# Substitutions in a nanobody against ribosomal protein bS6

Target, small ribosomal subunit protein bS6 from Chloroflexota: MREYEMTFIITPDLEQEQIDATIEEVQKLVVSQGGQVSKTDVWGRRRLAYPIRKKREGYYVVMQMQLPPEALKELDHSLKLNESILRYLIVRTDK

Starting nanobody: QVQLVESGGGSVQAGGSLRLSCAASGRTSSINAMAWFRQAPGKERENVAVIVFGFGKTYYAESVKGRFTISRDNAKNTVYLQMNSLKPEDTAVYYCAARVEEGIISFDTDDFDYWGQGTQVTVSS

The site was a sheet face and an adjoining helix. The nanobody's CDR3 paired backbone to backbone with target Ile90 and Arg92 and reached helical Leu72 and Asp76. CDR2 covered the sheet around target Glu5, Thr7 and Trp43, while CDR1 met Tyr50 and Leu89.

All structures and binding effects here are predictions, not measurements, and may be mistaken. Numbering is sequential along each chain, without an antibody scheme. Substituted residues belong to the binder and their contact partners to the target. Each round started from the baseline, the best design up to then.

## Round 1

S29H, R99E and I104R changed Ser29 (CDR1), which rested on Tyr50, Arg99 (CDR3), which grazed Leu89, and Ile104 (CDR3), which met Leu72, Asp76 and Ile90. The set was computed to be unfavorable. No reliable pose emerged, leaving the cause open.

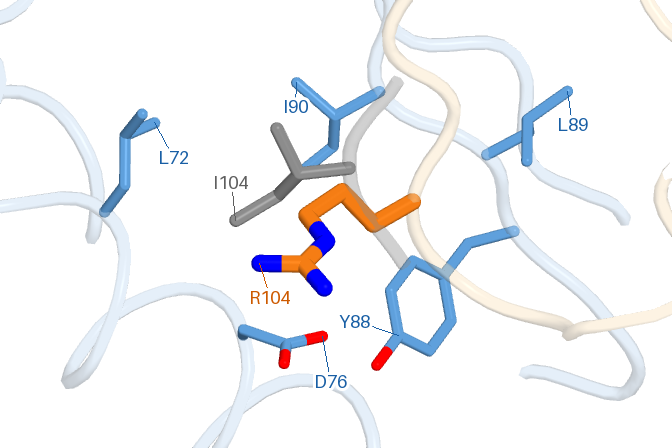
I104R, laid onto the earlier pose near Leu72, Asp76 and Ile90, with the old side chain gray, the new one orange and target residues blue. The close-ups each come from a single predicted structure, whose polar contacts are dashed; some don't hold up in repeat predictions, and the text doesn't count them.

## Round 2

V52F and E102F put aromatic rings in place of Val52 (CDR2), against Leu89, and Glu102 (CDR3), against Tyr88. The calculation disfavored the pair. The nanobody could not be placed with confidence; crowding by either ring is only a guess.

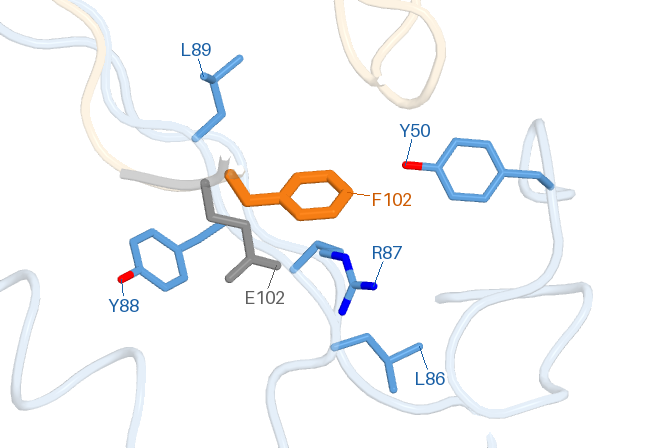
E102F near target Arg87, Tyr88 and Leu89.

## Round 3

G54Y added a ring at CDR2's Gly54, which only brushed Tyr60. The modelled interface was about as good as before, so the baseline stayed. Tyrosine reached Ile9, Ala49, Ile52 and Arg87 and hydrogen-bonded to Arg87 and, through its backbone, Tyr60. There was evidently room, but these contacts do not explain the lack of gain.

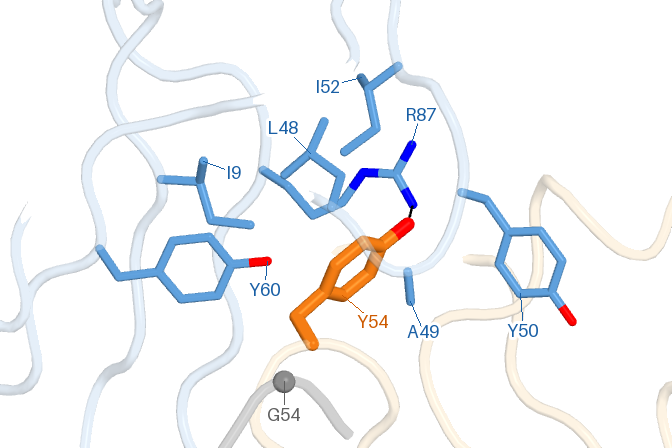
G54Y among target Ile9, Ala49, Ile52, Tyr60 and Arg87.

## Round 4

N32G and E102G removed the side chains of Asn32 (CDR1), against Leu89, and Glu102, against Tyr88. This was computed to be unfavorable, with no dependable pose. Lost packing or floppier loops could be responsible.

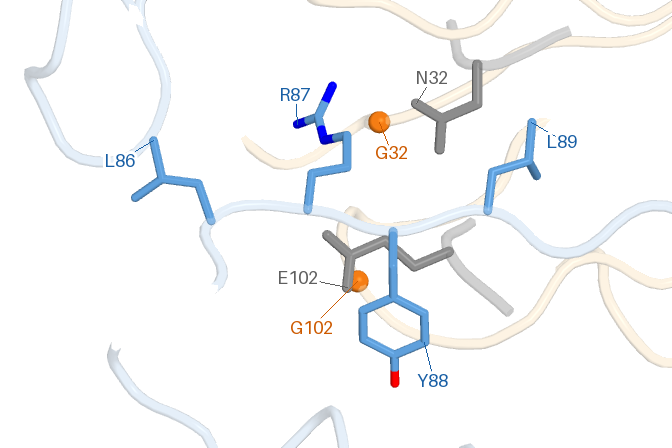
E102G and N32G near target Arg87, Tyr88 and Leu89.

## Round 5

G54M and F55V altered Gly54 and its neighbor Phe55, which lay across Thr7, Trp43, Tyr60 and Val62. The modelled interface improved greatly, and this became the baseline.

Met54 spread over Thr7, Ile9, Arg87, Tyr88 and Leu89, while Val55 kept Thr7 and Trp43. Binder Asn32, Asn77 and Glu102 also gained contacts. Moving bulk from 55 to a flexible, nonpolar chain at 54 may have seated the loop better, though neither substitution was tested alone.

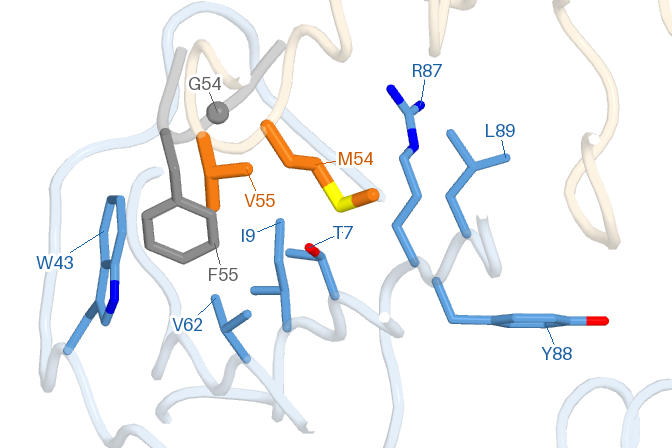
F55V and G54M with target Thr7, Ile9, Trp43 and Leu89.

## Round 6

G103M gave a side chain to CDR3's Gly103, whose backbone bonded to that of Ile90. The calculation strongly disfavored it. The bond survived and methionine touched Tyr88, but binder Ser29 and Asn32 lost contacts with target Tyr50 and Arg87. The added bulk probably shifted the nanobody.

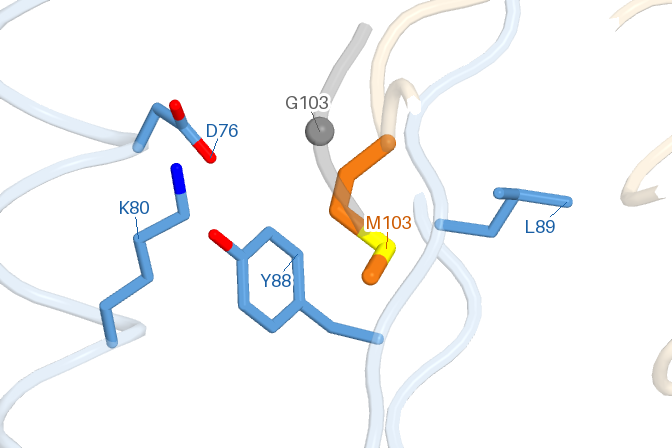
G103M near target Asp76, Lys80 and Tyr88.

## Round 7

G103E placed an acid at the same glycine opposite Ile90. The modelled interface deteriorated. Glutamate kept the backbone bond, met Tyr88 and Leu89 and formed a salt bridge with Lys80, but sat near the like-charged Asp76. The same CDR1 contacts vanished, suggesting a problem with side chains here generally.

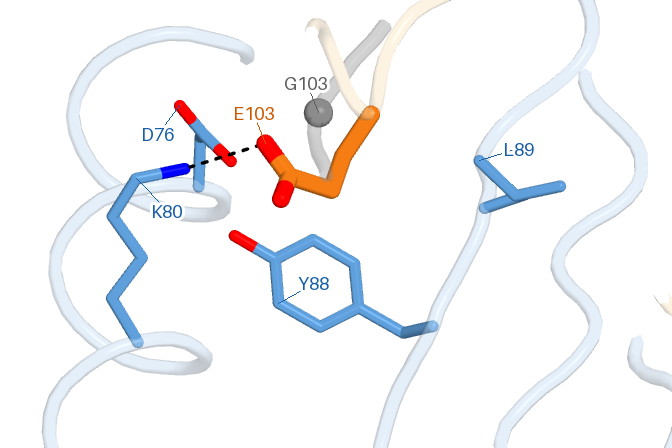
G103E with target Asp76, Lys80, Tyr88 and Leu89.

## Round 8

I105L, S106Q and F107L reworked CDR3. Ile105 had touched Leu89 and paired with the Ile90 and Arg92 backbone, Ser106 had met Arg92 and Lys95, and Phe107 had leaned on Val91 and Lys95. The trio was computed to be favorable and was carried forward.

Leu105 kept the pairing and added Val91, Gln106 reached Leu72 and hydrogen-bonded to Arg2, and Leu107 retained Lys95. Glutamine's longer polar reach may have helped, but the credit cannot be divided.

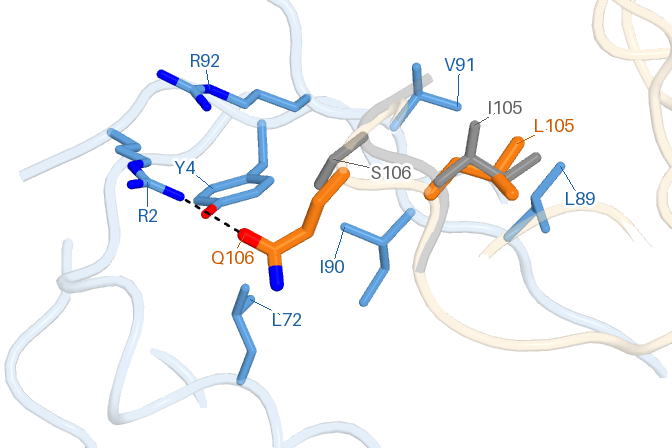
I105L and S106Q with target Arg2, Leu72, Leu89 and Val91.

## Round 9

Q106W replaced the glutamine that bonded to Arg2 and touched Leu72. It was disfavored by the calculation. Tryptophan lay against Tyr4, Pro69 and Leu72, but the Arg2 bond disappeared, as did a backbone bond from binder Gly103 to target Tyr88. Extra packing apparently did not repay those losses.

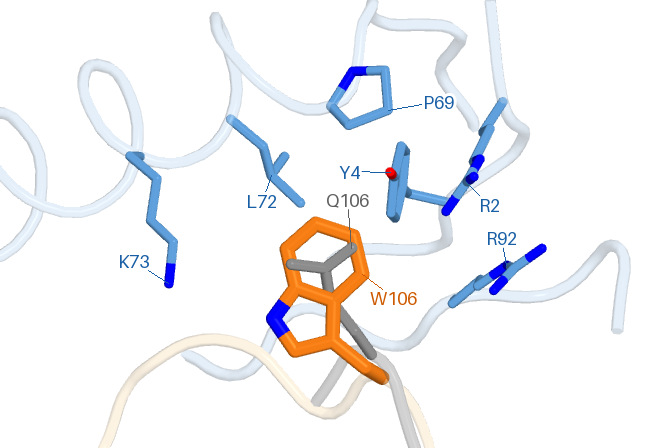
Q106W with target Arg2, Tyr4, Pro69 and Leu72.

## Round 10

V55L, I104L and L105K changed Val55 (against Thr7, Trp43 and Tyr60), Ile104 (against Leu72, Asp76 and Ile90) and Leu105 (against Leu89 and Val91). The modelled interface deteriorated sharply, leaving no trustworthy pose. Lysine on a nonpolar patch is a plausible but unproven culprit.

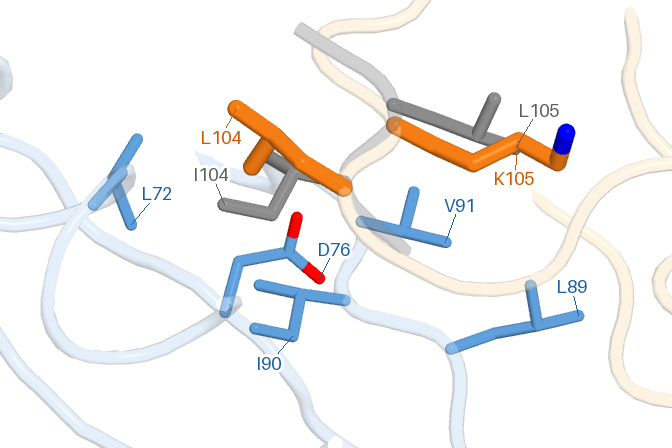
L105K and I104L near target Leu72, Leu89, Ile90 and Val91.

## Round 11

I31T and M54Q made two residues polar: Ile31 (CDR1), at the fringe of Tyr50, and Met54, on the patch around Ile9 and Leu89. The calculation was essentially indifferent, and the baseline stayed. Thr31 remained peripheral, while Gln54 kept Ile9, touched Tyr50 and hydrogen-bonded to Tyr60 and the Ala49 backbone. Polar bonds may have offset lost packing.

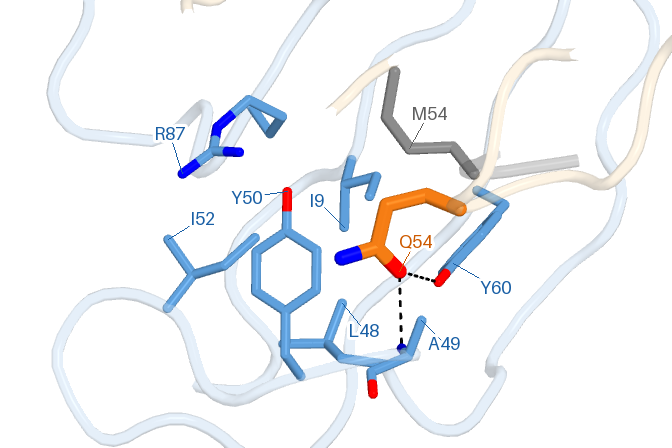
M54Q with target Ile9, Ala49, Tyr50 and Tyr60.

## Round 12

I104T shrank the isoleucine lying against Leu72, Asp76 and Ile90. The calculation favored it, making it the new baseline. Threonine kept Leu72 and Ile90, added Tyr4 and hydrogen-bonded to Asp76. It likely suits this mixed surface by offering a methyl to the nonpolar residues and a hydroxyl to the acid.

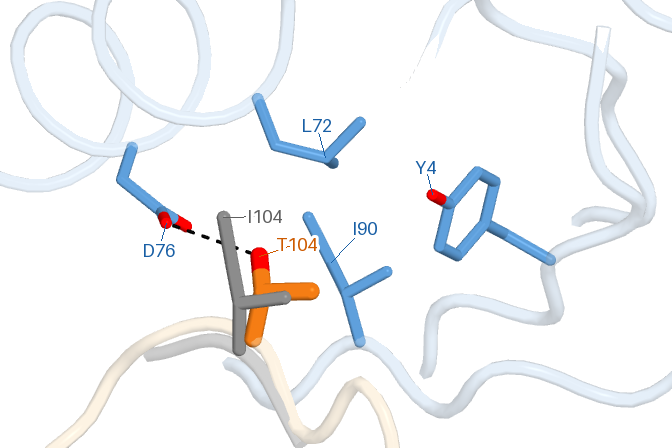
I104T with target Tyr4, Leu72, Asp76 and Ile90.

## Round 13

E102P and G103D altered Glu102, which touched Arg87 and Tyr88 and bonded to the latter's backbone, and Gly103, paired with Ile90. They were computed to be highly unfavorable, and the pose became uncertain. Proline could distort the approach to the strand, and aspartate could repel target Asp76.

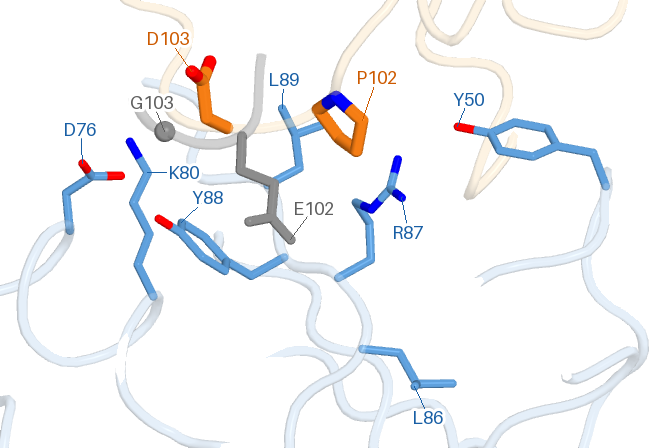
E102P and G103D near target Asp76, Arg87 and Tyr88.

## Round 14

G103I and L107R replaced Gly103, opposite Ile90, and Leu107, beside Arg92 and Lys95. The modelled interface deteriorated markedly. Ile103 kept the backbone bond and touched Leu89; Arg107 met Val91 and hydrogen-bonded to Arg92 and Lys95. However, binder Asn32, Val55 and Lys57 each lost a contact. Filling position 103 is the likelier cause, given rounds 6 and 7, but was not isolated here.

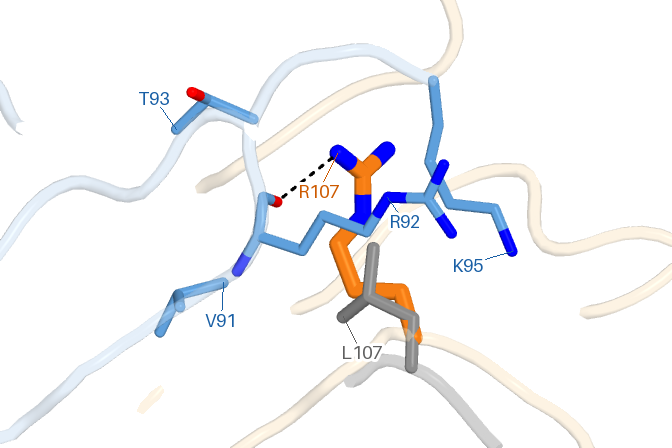
L107R with target Val91, Arg92 and Lys95.

## Round 15

L105W enlarged the leucine that covered Leu89 and Val91 and paired with Ile90 and Arg92. The calculation heavily disfavored it. Tryptophan kept Leu89 and the Ile90 bond but lost Val91 and the Arg92 bond, and contacts in CDR1 and CDR2 dropped away. The ring probably pried the paired strands apart.

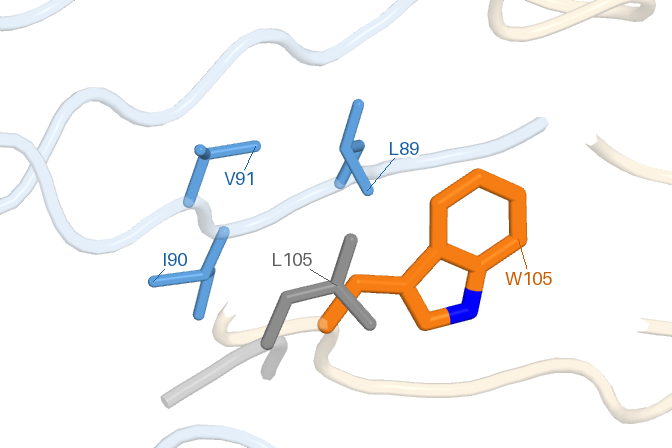
L105W with target Leu89, Ile90 and Val91.

## Round 16

Y59G, G103L and L107S changed Tyr59 (CDR2), which bonded to Glu5 and touched Val91 and Thr93, Gly103, opposite Ile90, and Leu107, beside Arg92 and Lys95. The set was computed to be very unfavorable. Without a credible pose, lost packing could not be distinguished from crowding at 103.

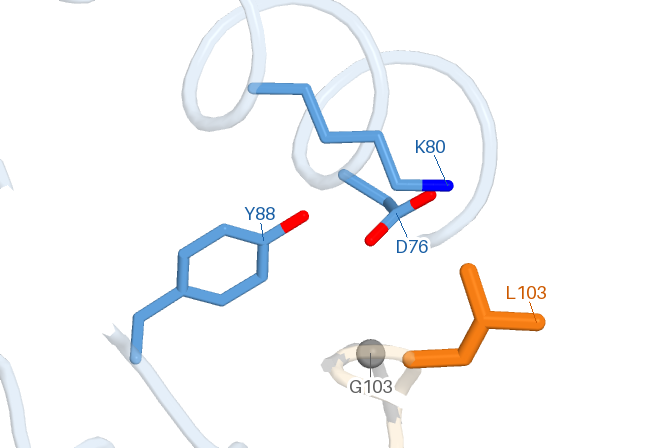
G103L near target Asp76, Lys80 and Tyr88.

## Round 17

N32S shortened the asparagine that bonded to Arg87 and touched Leu89, while T104I reverted the threonine bonded to Asp76. The modelled interface deteriorated. Ser32 only skimmed Leu89, and Ile104 resumed its earlier contacts. Both hydrogen bonds were gone, a likely cause that agrees with round 12.

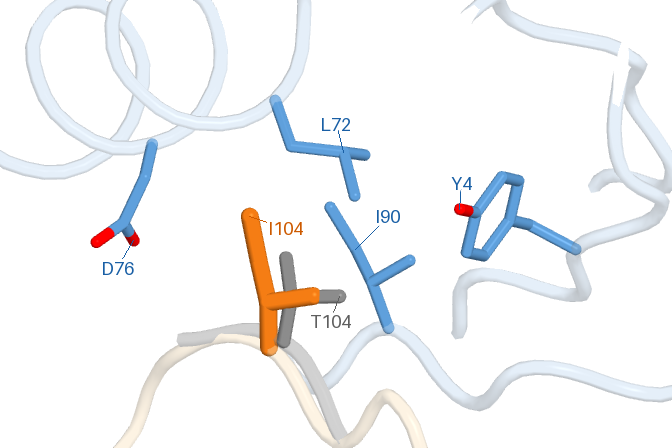
T104I with target Tyr4, Leu72, Asp76 and Ile90.

## Round 18

S29M, M54V and E102W replaced Ser29, on Tyr50, Met54, on the Ile9 patch, and Glu102, against Arg87 and Tyr88. The calculation disfavored them by a wide margin. Met29 kept Tyr50, Val54 reached only Tyr60, and Trp102 retained its neighbors but lost the bond to Tyr88's backbone. Valine's short reach and that missing bond may both have mattered.

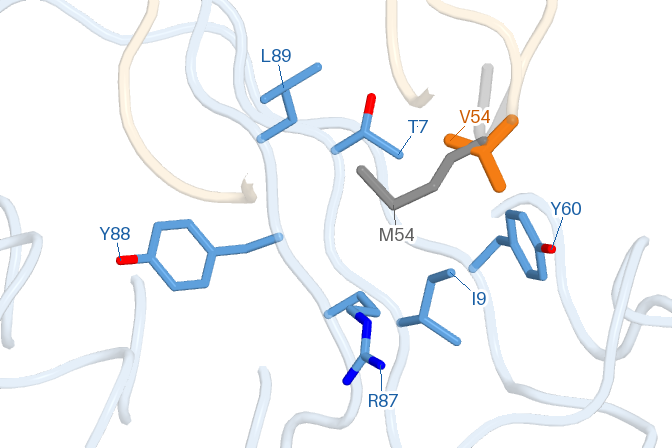
M54V near target Thr7, Ile9, Tyr60 and Leu89.

## Round 19

Y59N and G103S changed Tyr59, spanning Glu5, Val91 and Thr93, and Gly103, paired with Ile90. The pair was computed to be strongly unfavorable, and no convincing pose was found. Either the missing ring or the added side chain could account for it.

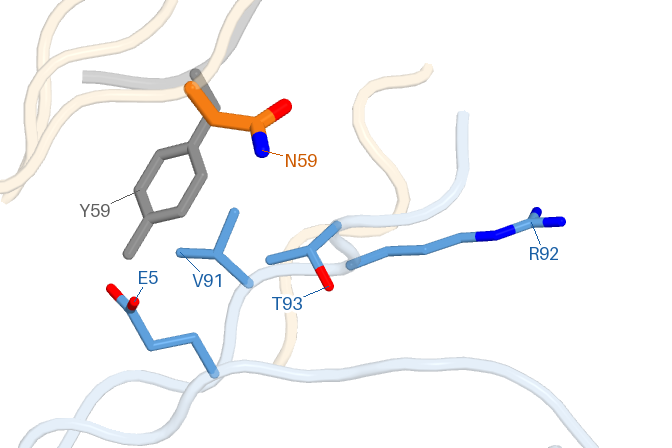
Y59N near target Glu5, Val91 and Thr93.

## The best design and what the target wants

The round 12 design was best overall, carrying G54M, F55V, I104T, I105L, S106Q and F107L. The calculation favored it greatly over the start and gave a confident interface.

Final nanobody: QVQLVESGGGSVQAGGSLRLSCAASGRTSSINAMAWFRQAPGKERENVAVIVFMVGKTYYAESVKGRFTISRDNAKNTVYLQMNSLKPEDTAVYYCAARVEEGTLQLDTDDFDYWGQGTQVTVSS

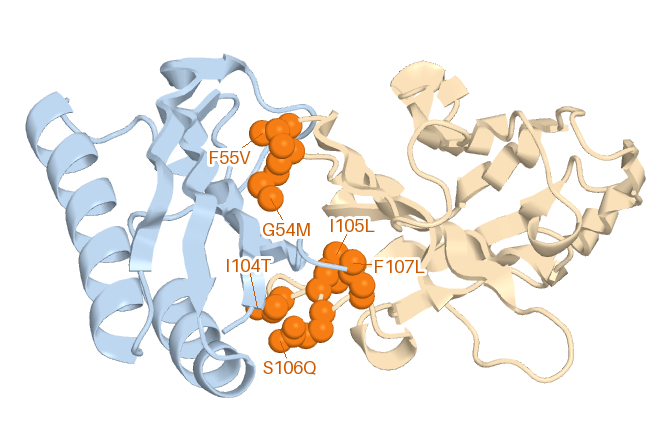
The final complex, target pale blue and binder pale orange, with side chains that differ from the start as orange spheres.

The predictions favor a CDR3 that pairs with the target's Ile90 and Arg92 backbone. That means glycine at binder position 103, threonine at 104 for Asp76 and its nonpolar neighbors, and a medium aliphatic residue at 105 over Leu89 and Val91. At 106, they prefer glutamine, bonding to Arg2 and Tyr4, to tryptophan.

In CDR2, they favor a long, flexible side chain at 54 reaching target Ile9, together with valine at 55 against Thr7 and Trp43. Binder Asn32, Tyr59 and Glu102 look worth keeping for their hydrogen bonds, though they were only changed in combinations. Binder Lys57 and Asp108, never varied, supply salt bridges to target Glu5 and Lys95.

The calculations argue against side chains at 103, tryptophan at 105, and gaining local contacts at the cost of strand pairing or the other loops' hold on the target.